Case study of a minibinder against dihydrofolate reductase

The target was dihydrofolate reductase from Eubacteriales.

Target sequence: MIAIAAVDRNWAIGYKGELLISLPEDQKGVFRKYTSGNTVAFGRKTLQTFKDEKLLPKRVNIILTRNESFEKEGAVILHNEDQLRDYENSHPDEKIFLIGGAEVYRTMLHLCDEAIITYINKEFTADAYFPNLDELEDWELSEVEPEVVSAVGVSFNVRHYKRIIN

Starting binder sequence: MDFEELFKKYKKLSNDELKLEVGKLLAKDDEDEDKEFEEFIEYLEKEDERIYKIAYEFWEKFFQ

Folding the sequences together gives this model.
Amino acid sequence: MIAIAAVDRNWAIGYKGELLISLPEDQKGVFRKYTSGNTVAFGRKTLQTFKDEKLLPKRVNIILTRNESFEKEGAVILHNEDQLRDYENSHPDEKIFLIGGAEVYRTMLHLCDEAIITYINKEFTADAYFPNLDELEDWELSEVEPEVVSAVGVSFNVRHYKRIIN
Amino acid sequence: MDFEELFKKYKKLSNDELKLEVGKLLAKDDEDEDKEFEEFIEYLEKEDERIYKIAYEFWEKFFQ
Repeated sequence: MIAIAAVDRNWAIGYKGELLISLPEDQKGVFRKYTSGNTVAFGRKTLQTFKDEKLLPKRVNIILTRNESFEKEGAVILHNEDQLRDYENSHPDEKIFLIGGAEVYRTMLHLCDEAIITYINKEFTADAYFPNLDELEDWELSEVEPEVVSAVGVSFNVRHYKRIIN
Repeated sequence: MDFEELFKKYKKLSNDELKLEVGKLLAKDDEDEDKEFEEFIEYLEKEDERIYKIAYEFWEKFFQ
């Protein structure tokens, strides 16, 4: 699987259940570009950040929740890591993107062999984080895309990470 | 999208705050709202030059 996230200089991803900053260049030029036509997996809290709790269009939406009674029309509902691994194994032609939130990244990053990180050149007040891949020995930076200056007044680089396999 | 409600909100914002709010509006994964944004630009052109110019920069970047 591929993790995809936007982080600040301290690998923060959110504050009080919200994104740190909304960047249309990231949403359209990175997130939608990579995930559209593919599969996305996310926790139920992340669904609550979508407009009107609507599923992301043009993607298979996997919602990860321990609630066995949870239902959402049009979504694939999975309840644990084993089910997500089984889904991936039974769908070898699907690209699966792990898109958040913080608990999902923390507990399921080990299922990923790639990460696409929008690295925002700013620090924000935050309470939610992505694991700092620069501090992990089993991850390496493989590519840095050119700087994008957002119309909102910050800049970012898209970084590609790969998990090191023995 | 309620143009009058958004306009009343935007009138109270500094230019930096306005860029953040327009960025938030356009960072949604919703093609119908992207089309409505173009209509909102036409509305703003008649109502407020400052807000129009900022929103037009976003429109030009993403839709032109």

All structures and effects described here are predictions from a structural model and have not been verified by experiment.

Candidate 1. Binding with K19I was predicted to worsen greatly relative to the starting design, which served as the baseline. Lys19, in the binder's second helix, had only grazed target Ala151 and Val152. Isoleucine rested against Val152, but binder Leu20 lost its hold on that residue and binder Phe62 left target Lys28. A short, branched side chain may have gained its own contact at the expense of the wider fit.

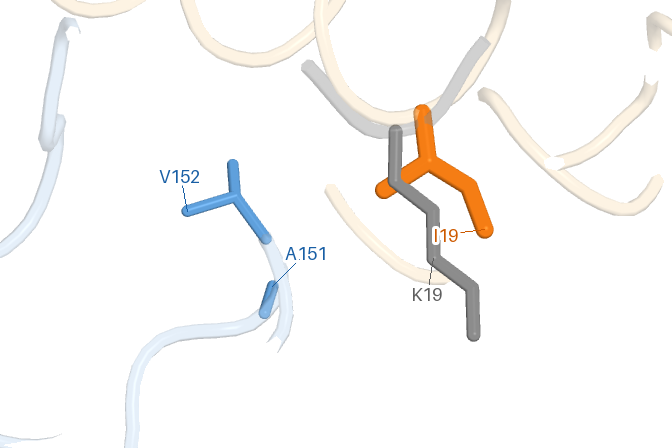
K19I beside target Ala151 and Val152, with the old side chain in gray, the new one in orange and the target's residues in blue. The close-ups each come from a single predicted structure, whose polar contacts are dashed; the text counts only contacts that most of the models share.

Candidate 2. G23A sharply weakened predicted binding. Gly23, in the same helix, had lain at the margin of target Ser22, Pro24 and Val152. The added methyl group met Pro24, while binder Phe58 parted from Val152. Glycine probably allowed a close approach that even alanine obstructed.

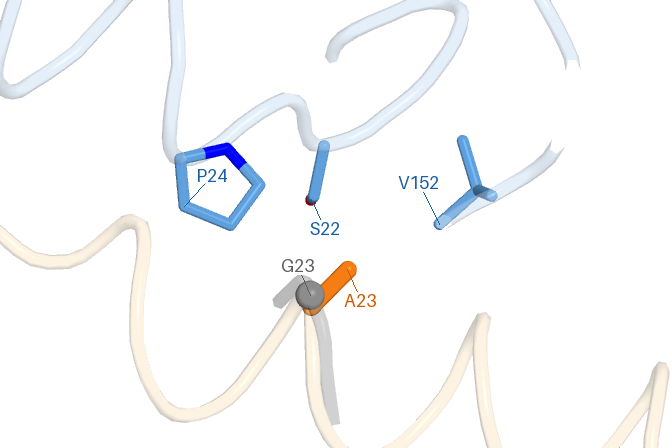
G23A with target Ser22, Pro24 and Val152.

Candidate 3. The computed outcome of L20E was a loss of binding to the target. Leu20, also in the second helix, had nestled against target Ile21 and Val152. Glutamate kept only Val152, and binder Asp29 lost touch with target Leu56. A carboxylate, which is costly to remove from water, was presumably a poor partner for this nonpolar patch.

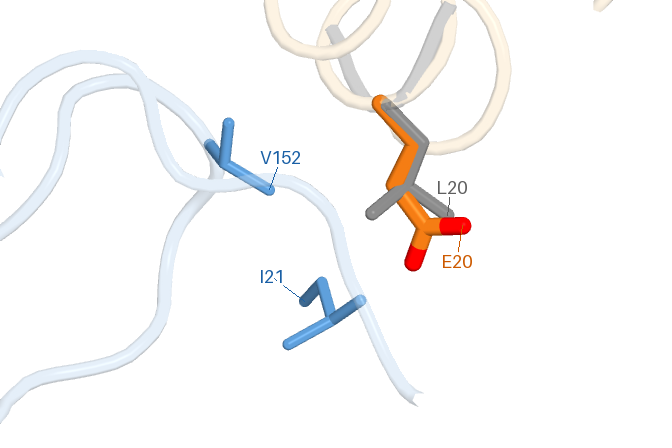
L20E with target Ile21 and Val152.

Candidate 4. With K24Y, the binder was expected to bind the target far less readily. Lys24, late in the second helix, had lain against target Ser22. With tyrosine there, the complex could not be modelled reliably, so no new contacts could be assigned. A rigid ring may have been hard to accommodate in place of a flexible chain.

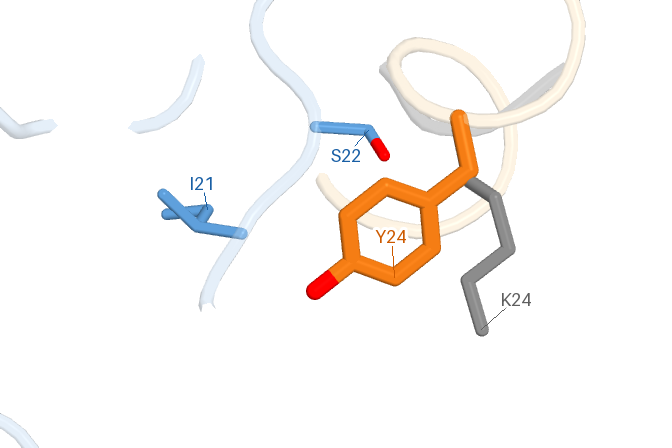
K24Y with target Ile21 and Ser22.

Candidate 5. Carrying A27Y, the binder was predicted to bind much worse than the baseline. Ala27, in the loop after the second helix, had fitted against target Ser22 and Pro24. The tyrosine variant found no dependable placement on the target, which suggested that this niche had room only for a small side chain.

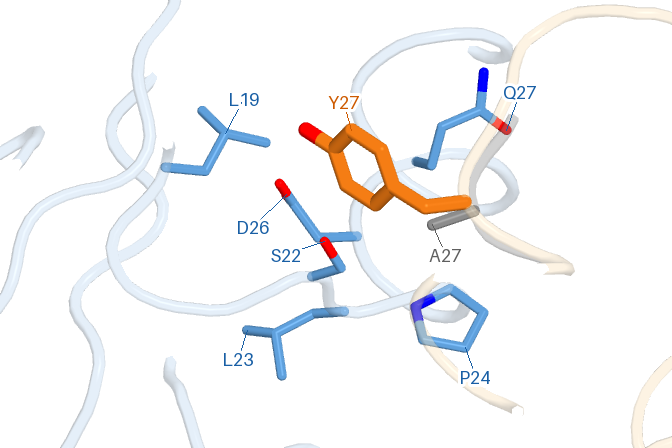
A27Y with target Leu19, Ser22, Leu23, Pro24, Asp26 and Gln27.

Candidate 6. Modelled binding with F58V worsened severely. Phe58, in the binder's fourth helix, had laid its ring against target Ala151 and Val152. Valine left the binding arrangement uncertain. Although nonpolar, it probably lacked the reach and flat face that suited phenylalanine to this loop.

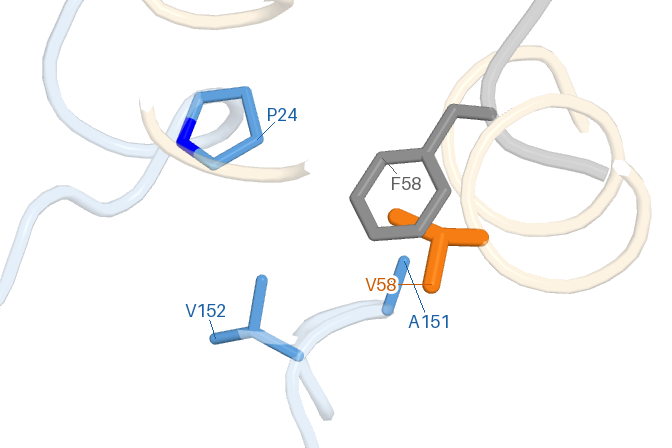
F58V with target Pro24, Ala151 and Val152.

Candidate 7. L26Y greatly weakened predicted binding. Leu26, at the end of the second helix, had made nonpolar contact with target Pro24 while its backbone hydrogen-bonded to target Lys28. No trustworthy complex emerged with tyrosine. Since tyrosine offers the same backbone groups, its larger side chain was the likely obstacle.

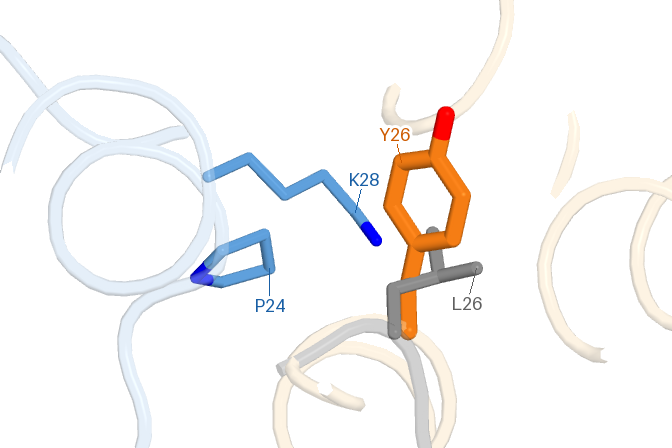
L26Y with target Pro24 and Lys28.

Candidate 8. The predicted outcome of E57D was a loss of binding. Neither glutamate nor aspartate at this position in the fourth helix touched the target consistently, so the contacts did not explain the result. Aspartate is less favorable in helices, and an effect on the binder's own structure was one possibility.

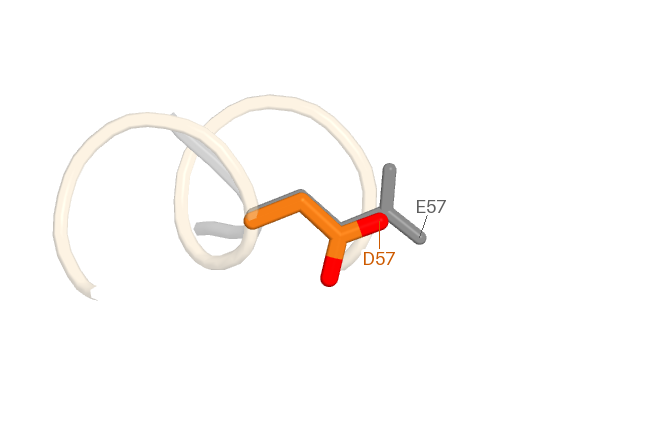
E57D, with no target residue near enough to be drawn.

Candidate 9. Bearing K24L, the binder was expected to engage the target much less readily. Lysine's contact with target Ser22 gave way to a complex too uncertain to interpret. Like tyrosine, leucine lacked the slender shape and charged tip of lysine, and either feature might have mattered beside this polar residue.

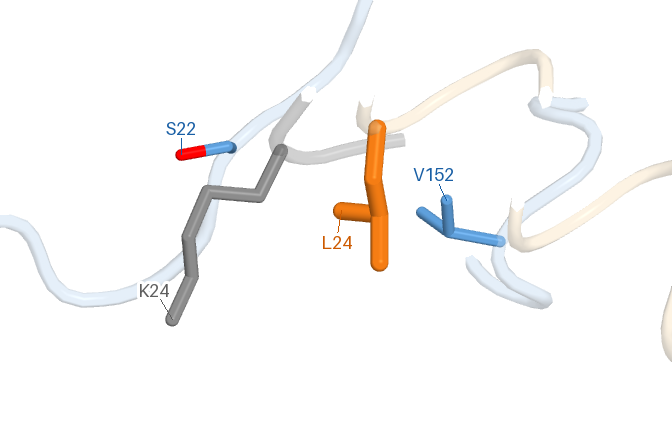
K24L with target Ser22 and Val152.

Candidate 10. Carrying K24P, the binder fell far below the baseline in computed binding. Again no reliable complex formed. Besides removing the long chain that had met target Ser22, proline took away a backbone amide hydrogen and may have distorted the end of the second helix.

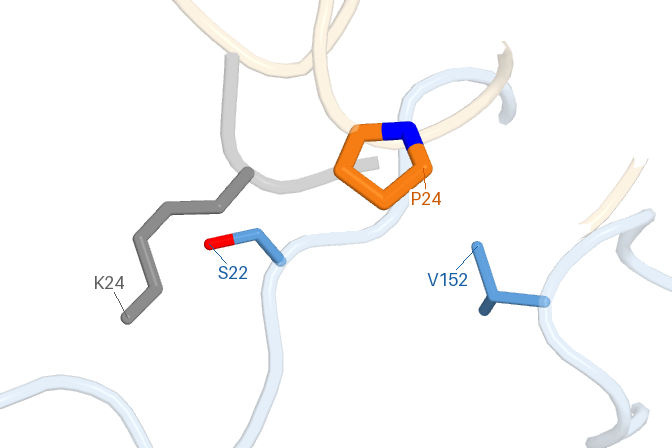
K24P with target Ser22 and Val152.

Candidate 11. Binding with D34W was predicted to worsen greatly. Asp34, in the binder's third helix, had formed salt bridges with target Lys28 and Arg32. The tryptophan variant could not be positioned with confidence. Putting a bulky neutral ring where an acid had faced basic residues plausibly spoiled both charge and shape complementarity.

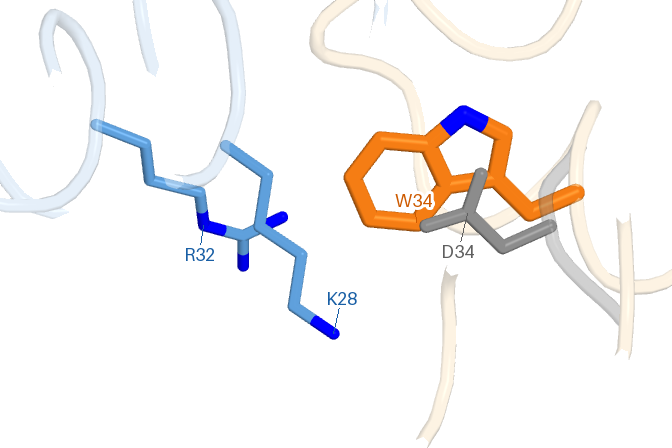
D34W with target Lys28 and Arg32.

Candidate 12. F58W sharply weakened modelled binding. Tryptophan preserved the aromatic character of the ring that had covered target Ala151 and Val152, yet it gave no credible complex. Taken with the valine result, this suggested a site sensitive to size in both directions.

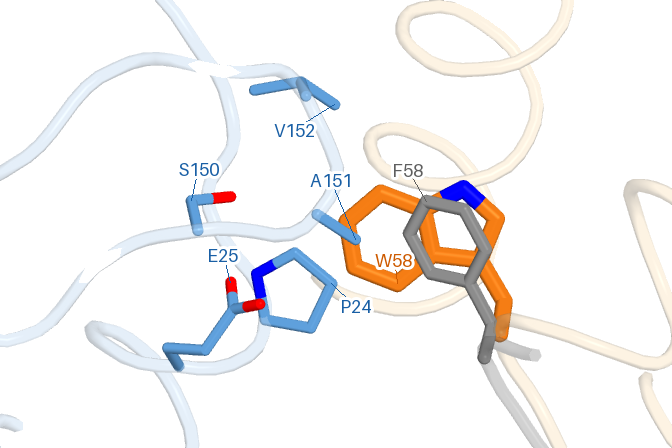
F58W with target Pro24, Glu25, Ser150, Ala151 and Val152.

Candidate 13. The computed outcome of K28Q was a gain in binding to the target. The binder's Lys28, in the loop after the second helix, had only brushed target Gln27 and Lys28. Glutamine settled against target Lys51 instead. Removing a positive charge near these target lysines probably eased repulsion while keeping the position polar. This candidate became the baseline.

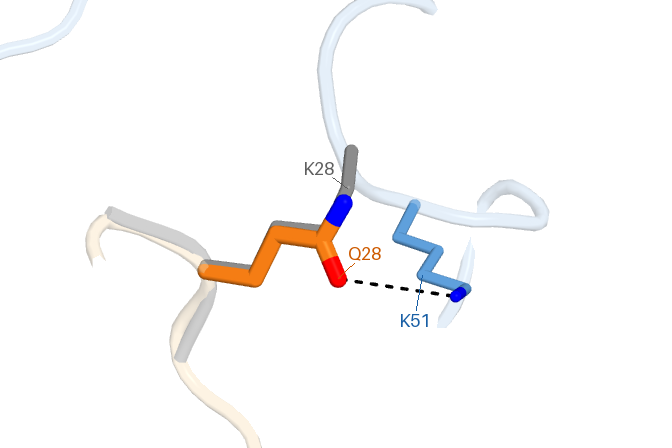
K28Q with target Lys51.

Candidate 14. With K19R, the binder was predicted to bind the target more readily. Where lysine had skimmed target Ala151 and Val152, arginine hydrogen-bonded to the Ala151 backbone and lay along Val152. Binder Phe58 also gained contact with target Pro24. Arginine appeared to supply the nonpolar contact that isoleucine had offered, together with a far-reaching hydrogen-bond donor. The baseline now carried K28Q+K19R.

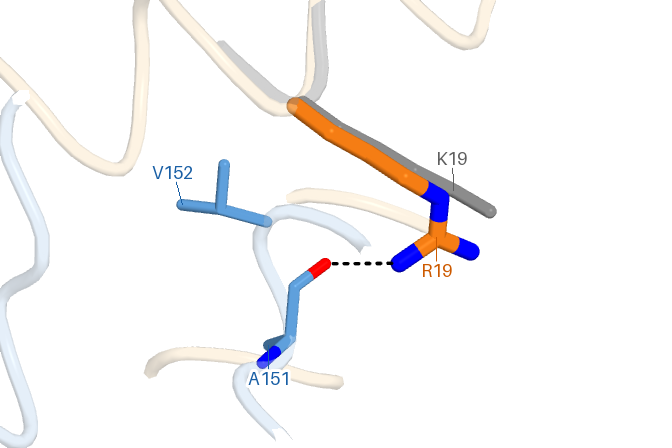
K19R with target Ala151 and Val152.

Candidate 15. Carrying R19N, the binder was expected to bind much worse than the baseline. Asparagine lost the hydrogen bond to target Ala151 and scarcely reached Val152. Binder Leu20 also left Val152 and Phe58 left target Pro24, although the backbone of binder Gln28 gained a hydrogen bond to target Arg32. Polarity without length was apparently insufficient, and Arg19 was retained.

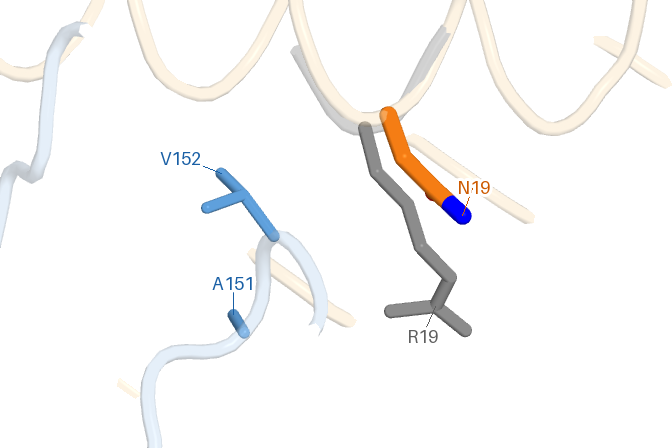
R19N with target Ala151 and Val152.

Candidate 16. Predicted binding with K24Q worsened. Glutamine kept lysine's contact with target Ser22, and the Gln28 backbone again bonded to target Arg32. However, binder Asp34 lost its salt bridge to Arg32, and Phe58 separated from target Pro24. A flexible polar chain seemed to preserve the complex where tyrosine, leucine and proline had not, but lysine's length or charge probably still helped, so it stayed.

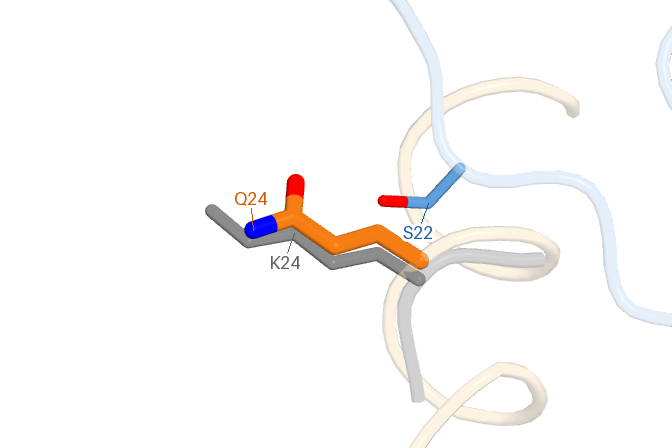
K24Q with target Ser22.

Candidate 17. A27S improved predicted binding. In the baseline, Ala27 had touched target Ser22 and Gln27, whereas serine touched only Gln27. Nearby, binder Glu33 gave up its contact and salt bridge with target Lys51 and paired with target Lys28, which binder Asp34 released. Binder Asp29 gained contact with target Arg32, and binder Phe63 with target Lys28. Serine, unlike tyrosine, was presumably small enough for the niche, and the benefit may have come from this rearrangement, since its hydroxyl showed no hydrogen bond to the target. The change was kept.

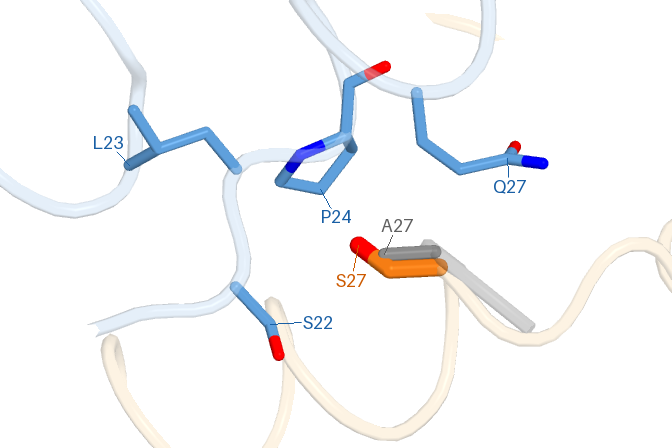
A27S with target Ser22, Leu23, Pro24 and Gln27.

The best design carried K19R+A27S+K28Q. Its interface was modelled with confidence, and it was predicted to bind far better than the starting design.

Final binder sequence: MDFEELFKKYKKLSNDELRLEVGKLLSQDDEDEDKEFEEFIEYLEKEDERIYKIAYEFWEKFFQ

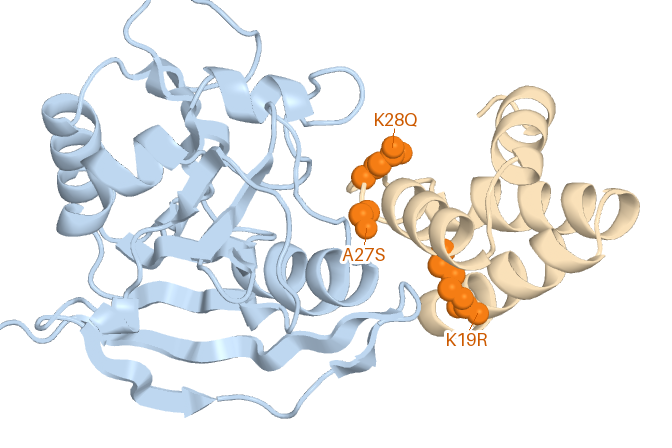
The final complex, with the target in pale blue, the binder in pale orange and the side chains that differ from the start as orange spheres.

Around target Ile21, Pro24, Ala151 and Val152, the predictions favored closely sized side chains on the binder: leucine at 20 and 26, phenylalanine at 58, and no side chain at 23. Arginine was preferred at 19, where it reached the Ala151 backbone, and lysine at 24, against Ser22. Binder Lys61 paired with target Glu25 and hydrogen-bonded to the Val149 backbone, while Phe62 and Phe63 lay against target Lys28, although these positions were never varied.

Toward the target's basic residues, the predictions favored acidic or neutral polar partners. Binder Asp29 paired with Arg32 and Arg59, Asp30 with Lys51, and Glu33 with Lys28, all untested by substitution. Beside them, a small serine was preferred at binder position 27 and an uncharged glutamine at 28. The predictions argued against large aromatic replacements at binder positions 24, 26, 27, 34 and 58, shorter side chains at 19 and 58, an acid at 20, leucine or proline at 24, and even a methyl group at 23. They also favored keeping Glu57, although it made no steady contact with the target.